The target is a DUF6966 domain-containing protein from Pseudomonadota.

Target sequence: MGPKTAELIDVLEELAILLESDGDNHWSRWMRKAKTLLQASDYSGITYLRSAYGGMGSFNDLVLGQSSEGGVFFWKPGYKELNDRLDGLRNKAAQLGAQIQRSQAE

Starting nanobody, numbered sequentially along the chain: QVQLVESGGGLVQAGGSLRLSCAASGITISTYAMAWYRQDPGKQRALVARIFRSGTITYDDSVKGRFTISRDNAKNTVHLQMNSLKPEDTAVYYCNARSYATDANYWGQGTQVTVSS

In silico complex, binder last:
Amino acid sequence: MGPKTAELIDVLEELAILLESDGDNHWSRWMRKAKTLLQASDYSGITYLRSAYGGMGSFNDLVLGQSSEGGVFFWKPGYKELNDRLDGLRNKAAQLGAQIQRSQAE
Amino acid sequence: QVQLVESGGGLVQAGGSLRLSCAASGITISTYAMAWYRQDPGKQRALVARIFRSGTITYDDSVKGRFTISRDNAKNTVHLQMNSLKPEDTAVYYCNARSYATDANYWGQGTQVTVSS
């Protein structure tokens, strides 16, 4: 396992924990599945991860910290820091995924 | 042989401060997620603070604003600065090193922190 793949696995764990902390089990399960594939040296995990980053309504469009109680929308306390962390991790995972995919094509 | 050795525990009055240190040998901590856990008698270990390989930090809610985790990769050490200590912070504190890539998971032997009222 190369150093970029080891780094990506750690990023995916961080990302999954962050998503779960806001109750997003859909994207957390996606990140954990990609992580599990890569832990087993199954590089289809890269293709699977990267498929999250396309189209309207994709992982790229995700915003955390939203809540609705009794049909009333509000932002959870700390939502700005939550989304800053999401943006950083989301971008890092995309970066590493693209780098790993390029190195495999060569 | 991997070894994590905690130090800096002890007895302190409520409102006081302690700084825990964890010296690692046999691994290079820069490629690990490093954490401090606590254990109360008869309970499972609970996460207090974690610093990911990326430098991202998470804290248990009960210690936010009072405790600070830091790592010194050059010295291969991790610290927990514990400020505004409360009797409820009394526990054995453990250093943990985890690699999610390899599933490696190492523990220190623990250091007692006792906060008197």

Every structure here is computed, as is every verdict on whether a change helps, harms or preserves binding; nothing is measured.

The first mutant makes two changes in CDR2 of the starting nanobody, our initial template: R53S and S54G. R53 rests against the target's E7 and D10, and S54 hydrogen-bonds to its E14. The mutant ranks lower and has no reliable predicted pose. It gives up both a positive charge beside acidic residues and a hydrogen-bonding hydroxyl, and either loss could be responsible.

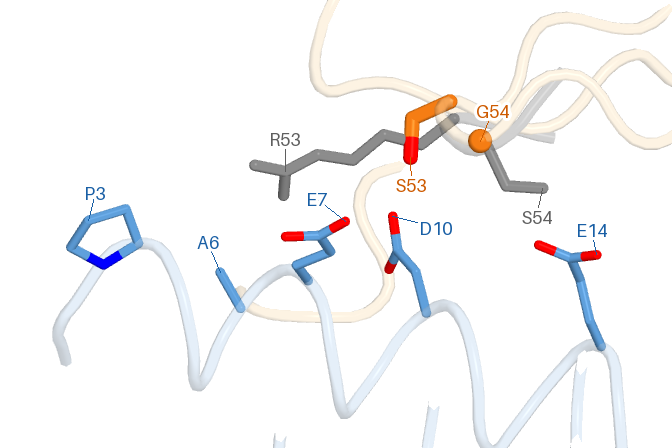
R53S and S54G overlaid on the template's pose near target E7, D10 and E14, with old side chains gray, new ones orange and target residues blue. Here and below, any dashes link polar atoms that lie close in one sampled model; the text goes by what most predictions agree on, which may be fewer bonds.

F52L replaces a CDR2 ring that lies against the target's E14 and I17. This mutant ranks below the template, and its placement is uncertain. Leucine is still hydrophobic, but it may not cover this stretch of helix as a broad, flat ring does.

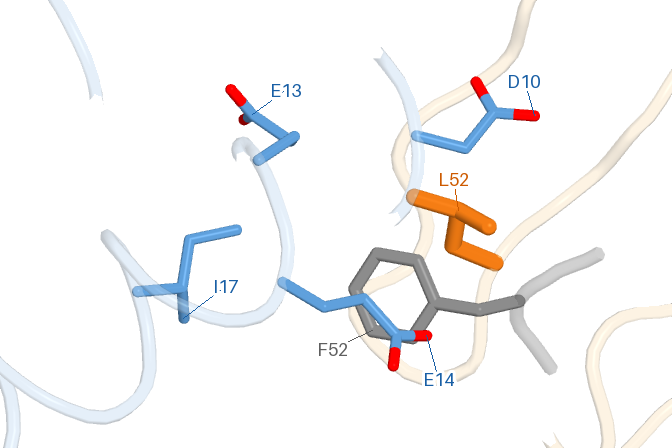
F52L with target D10, E13, E14 and I17.

Next, T56R in CDR2 is paired with A101W in CDR3. T56 hydrogen-bonds to target E14, while A101 nestles against target A6 and I9. The result is a lower rank, with no dependable model of the complex. Both new side chains are much larger, so crowding is plausible at either site.

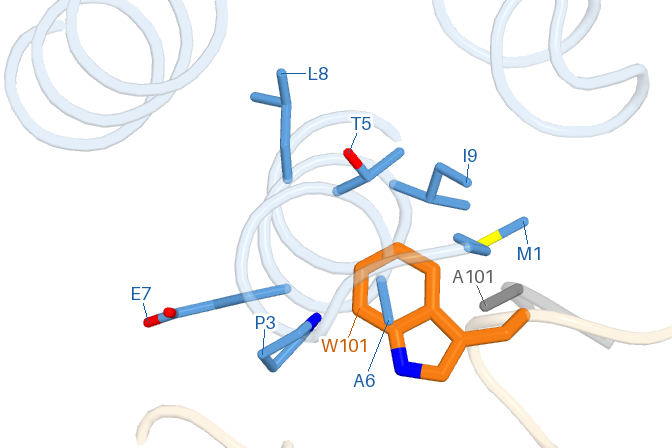
A101W overlaid on the template's pose near target A6, E7 and I9.

I57Q changes a CDR2 residue that only grazes the target's R85. The mutant ranks lower and cannot be placed with confidence. So marginal a contact does not explain the result, though the branched isoleucine may help shape the loop.

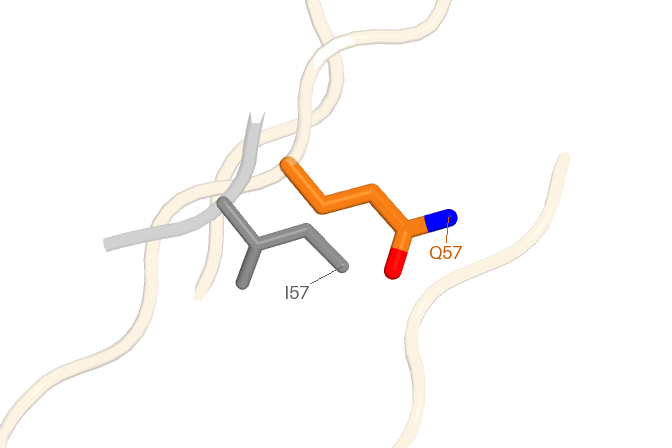
I57Q, with no target residue close enough to be drawn.

In CDR3, D103G removes a side chain that brushes the target's Q39. It ranks under the template, leaving the binding mode unresolved. The contacts again say little; glycine's extra backbone freedom might loosen CDR3.

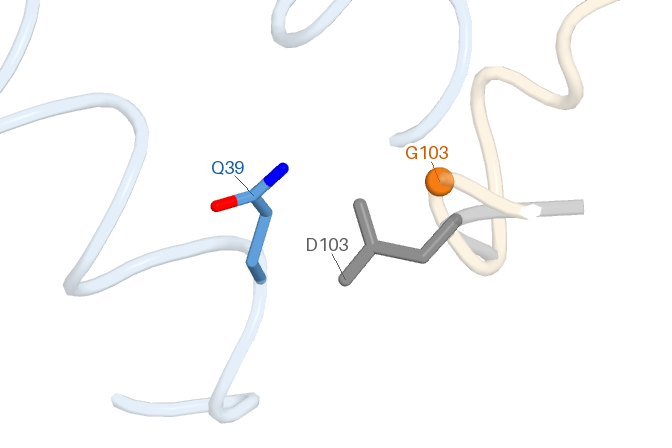
D103G overlaid on the template's pose beside target Q39.

Another mutant combines Y100L with D103G. Y100 leans on target E13 and hydrogen-bonds through its backbone to target Q39, the residue D103 brushes. The pair ranks lower, with no trustworthy pose. Since D103G ranks lower by itself, we learn little about leucine at position 100.

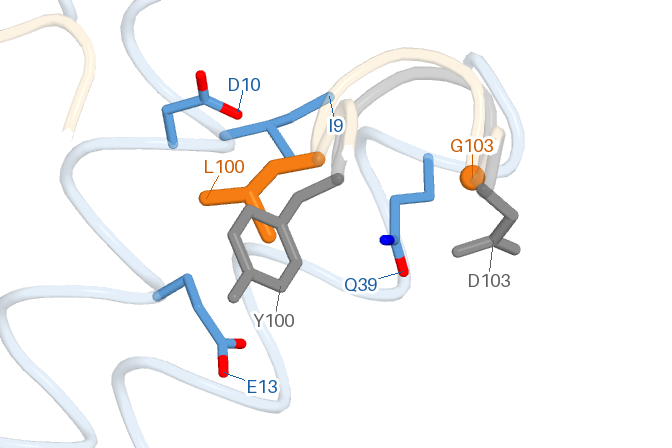
Y100L and D103G overlaid on the template's pose near target I9, D10, E13 and Q39.

R53H alters only the arginine lying along the target's E7 and D10. Its rank falls below the template's, and the prediction settles on no clear arrangement. Histidine is shorter and mostly uncharged at neutral pH. Together with the earlier serine mutant, this suggests that the acidic patch suits a long, positive side chain.

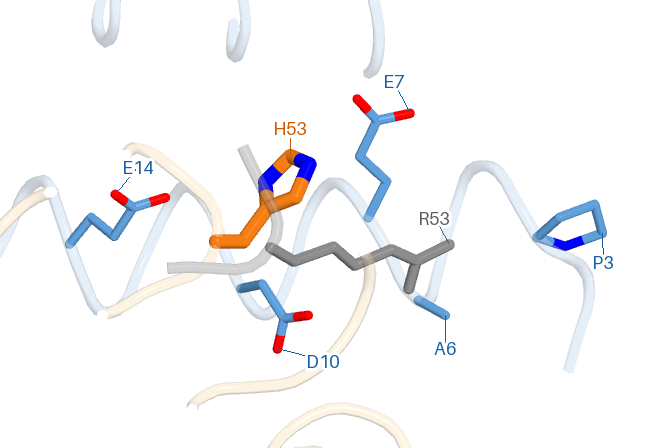
R53H with target E7, D10 and E14.

R98H and Y100A come together in CDR3. R98 has no consistent contact with the target, whereas Y100 touches target E13 and makes the backbone hydrogen bond to Q39. This mutant ranks far higher and becomes the template.

H98 now sits against target E13 and hydrogen-bonds to it. A100 fits against target I9, D10 and E13 while keeping the bond to Q39, and the nanobody's unchanged D103 gains a hydrogen bond to Q39. Removing the bulky tyrosine may let the loop settle closer to the helix, with histidine taking over at E13. The changes arrive together, so neither can take the credit alone.

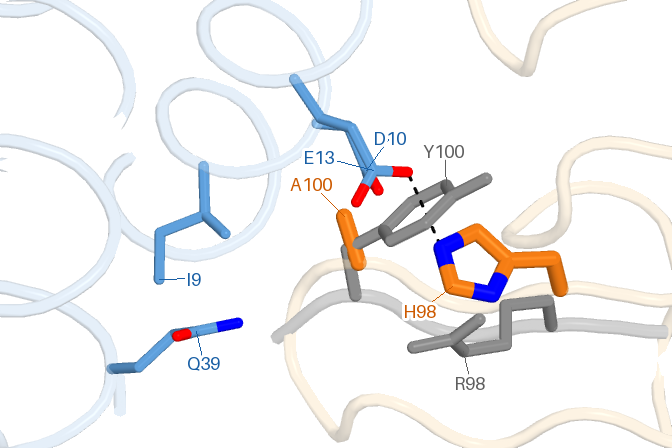
R98H and Y100A with target I9, D10, E13 and Q39.

The next mutant carries T31I in CDR1 and H98R in CDR3. T31 just skims target D10, and H98 touches and hydrogen-bonds to target E13. It ranks far below the new template, without a credible pose. Arginine made no steady contact from this position in the starting design, so losing the histidine is a likely cause, although T31I may contribute.

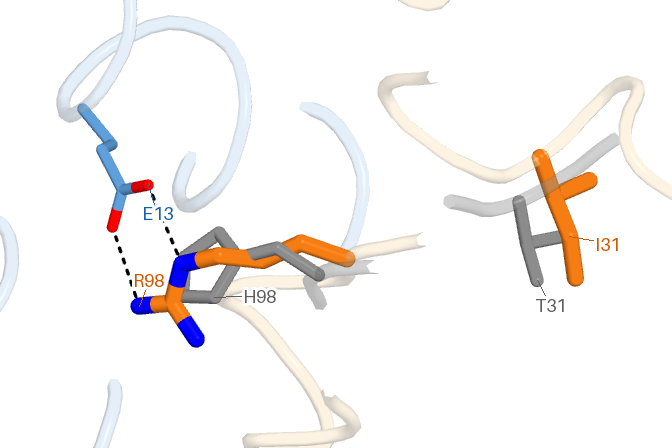
H98R and T31I, with target E13 drawn.

T56N exchanges the threonine that hydrogen-bonds to target E14 for another small polar residue. The mutant ranks much higher, so N56 joins H98 and A100 in the template.

N56 keeps the bond to E14 and also rests against the target's R85. The backbone of the nanobody's I57 gains a hydrogen bond to R85, while D103 loses its bond to Q39. Asparagine's neutral amide reaches a little farther than threonine's hydroxyl, which probably lets CDR2 engage the acidic and the basic residue at once.

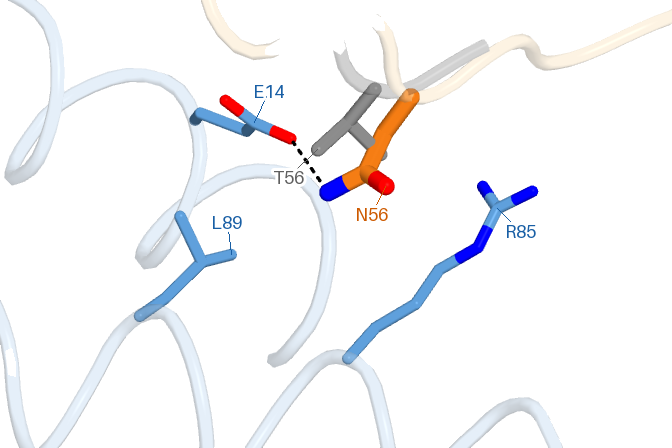
T56N with target E14, R85 and L89.

N56D puts a negative charge on the side chain that links target E14 and R85, with almost no change in shape. A much lower rank follows. D56 forms a salt bridge with R85, but it also lies close to the like-charged E14. That repulsion, along with losing the amide's hydrogen-bond donor, apparently outweighs the new bridge. A charged residue has to suit all its neighbors.

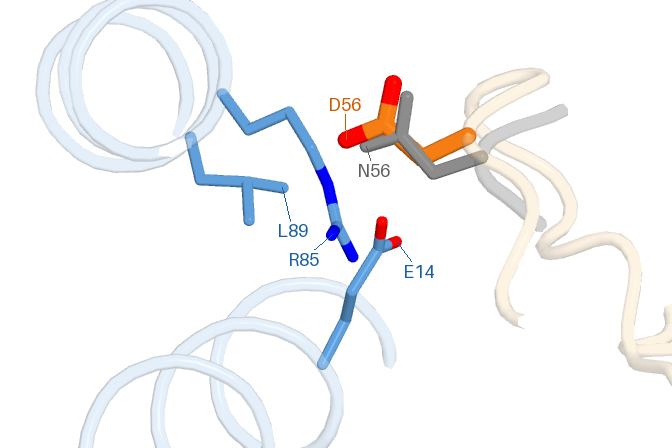
N56D with target E14, R85 and L89.

S54N replaces the serine that also hydrogen-bonds to target E14. This mutant ranks far lower, and the model cannot position it reliably. Asparagine can donate a hydrogen bond too, so size or geometry is the likelier problem. The earlier glycine mutant is consistent with a need for serine's compact hydroxyl.

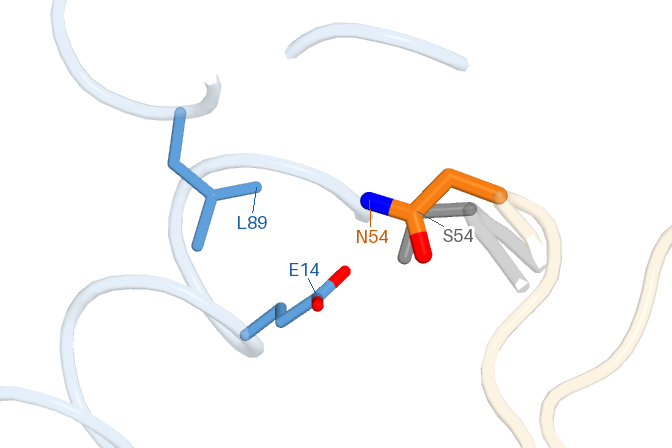
S54N overlaid on the template's pose near target E14 and L89.

N56S and A100Y alter both contacting loops. N56 spans target E14 and R85. A100 lies against target I9, D10 and E13, and in this template its backbone hydrogen-bonds to D10 and Q39. The combination ranks well below the template and yields no convincing complex. Serine may be too short to reach R85, and tyrosine may push CDR3 off the helix, but the two effects cannot be separated.

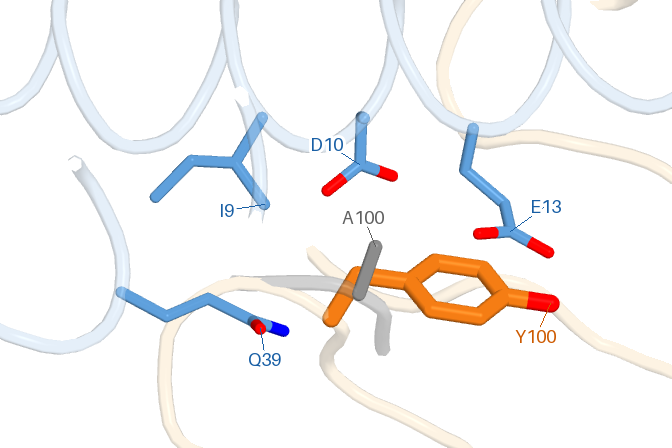
A100Y with target I9, D10, E13 and Q39.

With F52P, proline takes the place of the ring covering target E14 and I17. The rank drops sharply, and no firm pose emerges. Proline offers much less contact surface and constrains the backbone, so it may also distort CDR2.

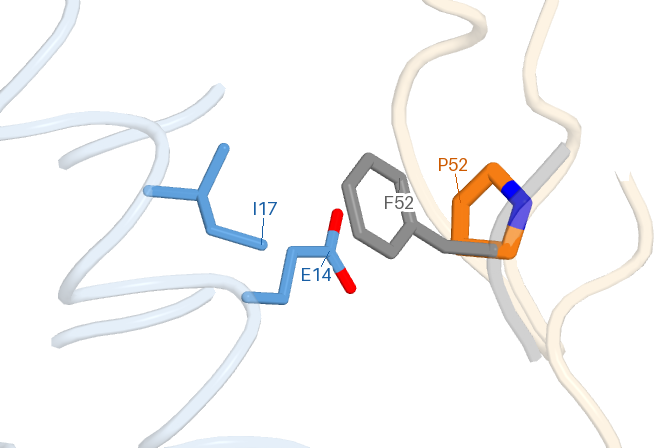
F52P overlaid on the template's pose beside target E14 and I17.

F52I is then combined with A100G. These change the ring on target E14 and I17 and the methyl group beside target I9, D10 and E13. The mutant ranks much lower, its orientation on the target in doubt. Isoleucine, like leucine and proline, lacks the flat aromatic face, while glycine removes the methyl and adds flexibility. Either could account for the drop.

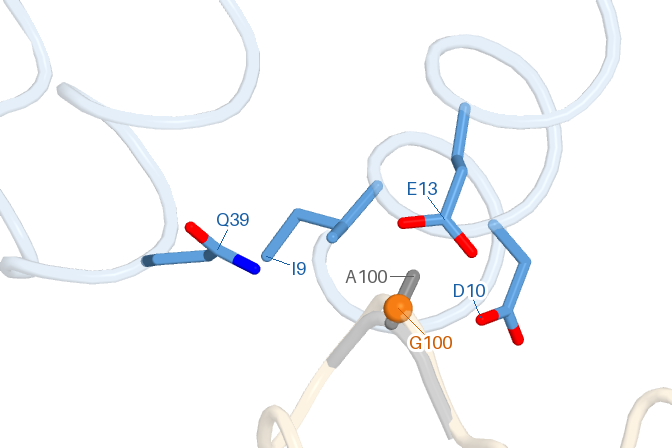
A100G overlaid on the template's pose near target I9, D10, E13 and Q39.

R50F changes a CDR2 arginine that makes only glancing contact with target I17. It ranks far beneath the template and lacks a well-defined pose. That contact hardly explains the result. The arginine's charge may complement the acidic target from a distance, or its side chain may support the loops.

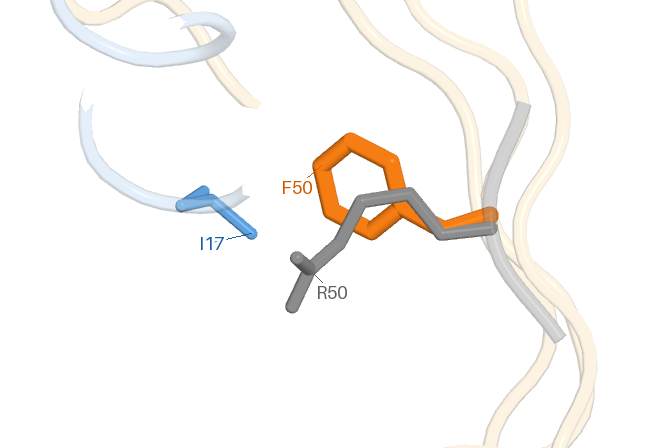
R50F beside target I17.

H98Y and A101Y put tyrosines at two CDR3 sites. H98 hydrogen-bonds to target E13, and A101 sits snugly against target A6 and I9. This mutant ranks far lower, with no secure placement. Tyrosine's longer reach may spoil the bond to E13, and position 101 may have no room for a ring, as the tryptophan mutant also hinted. Neither change is tested alone.

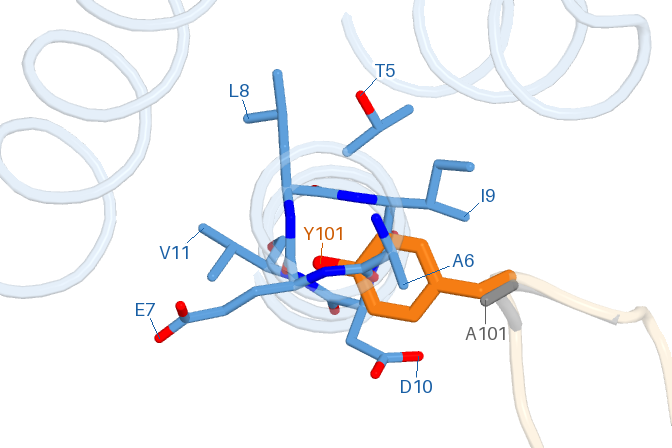
A101Y overlaid on the template's pose near target A6, I9 and D10.

The best design overall is the template carrying T56N, R98H and Y100A. It ranks far higher than the starting nanobody, and its interface is predicted with confidence.

Final sequence: QVQLVESGGGLVQAGGSLRLSCAASGITISTYAMAWYRQDPGKQRALVARIFRSGNITYDDSVKGRFTISRDNAKNTVHLQMNSLKPEDTAVYYCNAHSAATDANYWGQGTQVTVSS

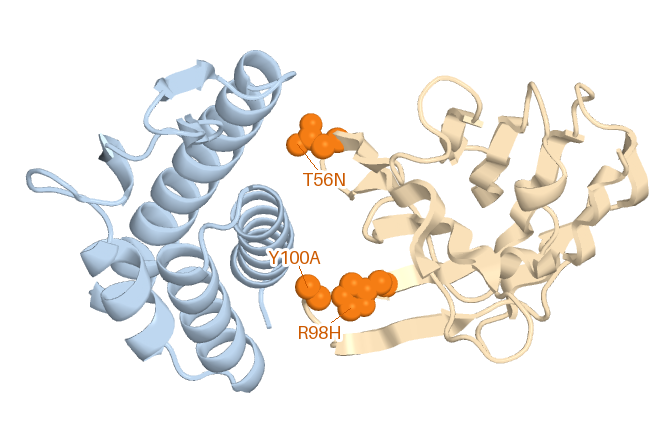
The final complex, with the target pale blue, the nanobody pale orange and the side chains that differ from the start shown as orange spheres.

The predictions favor a binder that follows the target's acidic helix from A6 to I17 and also reaches Q39 and R85. In CDR2, they favor aromatic F52 over target E14 and I17, and long, positive R53 beside E7 and D10, where the final model shows a salt bridge to D10. Target E14 suits neutral hydrogen-bond donors: compact S54, and N56, which also meets R85 alongside the backbone of I57.

In CDR3, the preferred arrangement has H98 hydrogen-bonded to target E13 and alanines at 100 and 101. Their small side chains lie close against target A6, I9, D10 and E13, and the backbone of A100 bonds to D10 and Q39. The evidence for these preferences comes from paired changes, so it is less direct.

The predictions argue against a negative charge at 56, asparagine at 54, aliphatic replacements for F52, shorter uncharged replacements for R53 and, more tentatively, bulky rings at 100 or 101. They also favor keeping the nanobody's R50, I57 and D103, whose replacements rank lower even though these residues have little contact with the target when changed.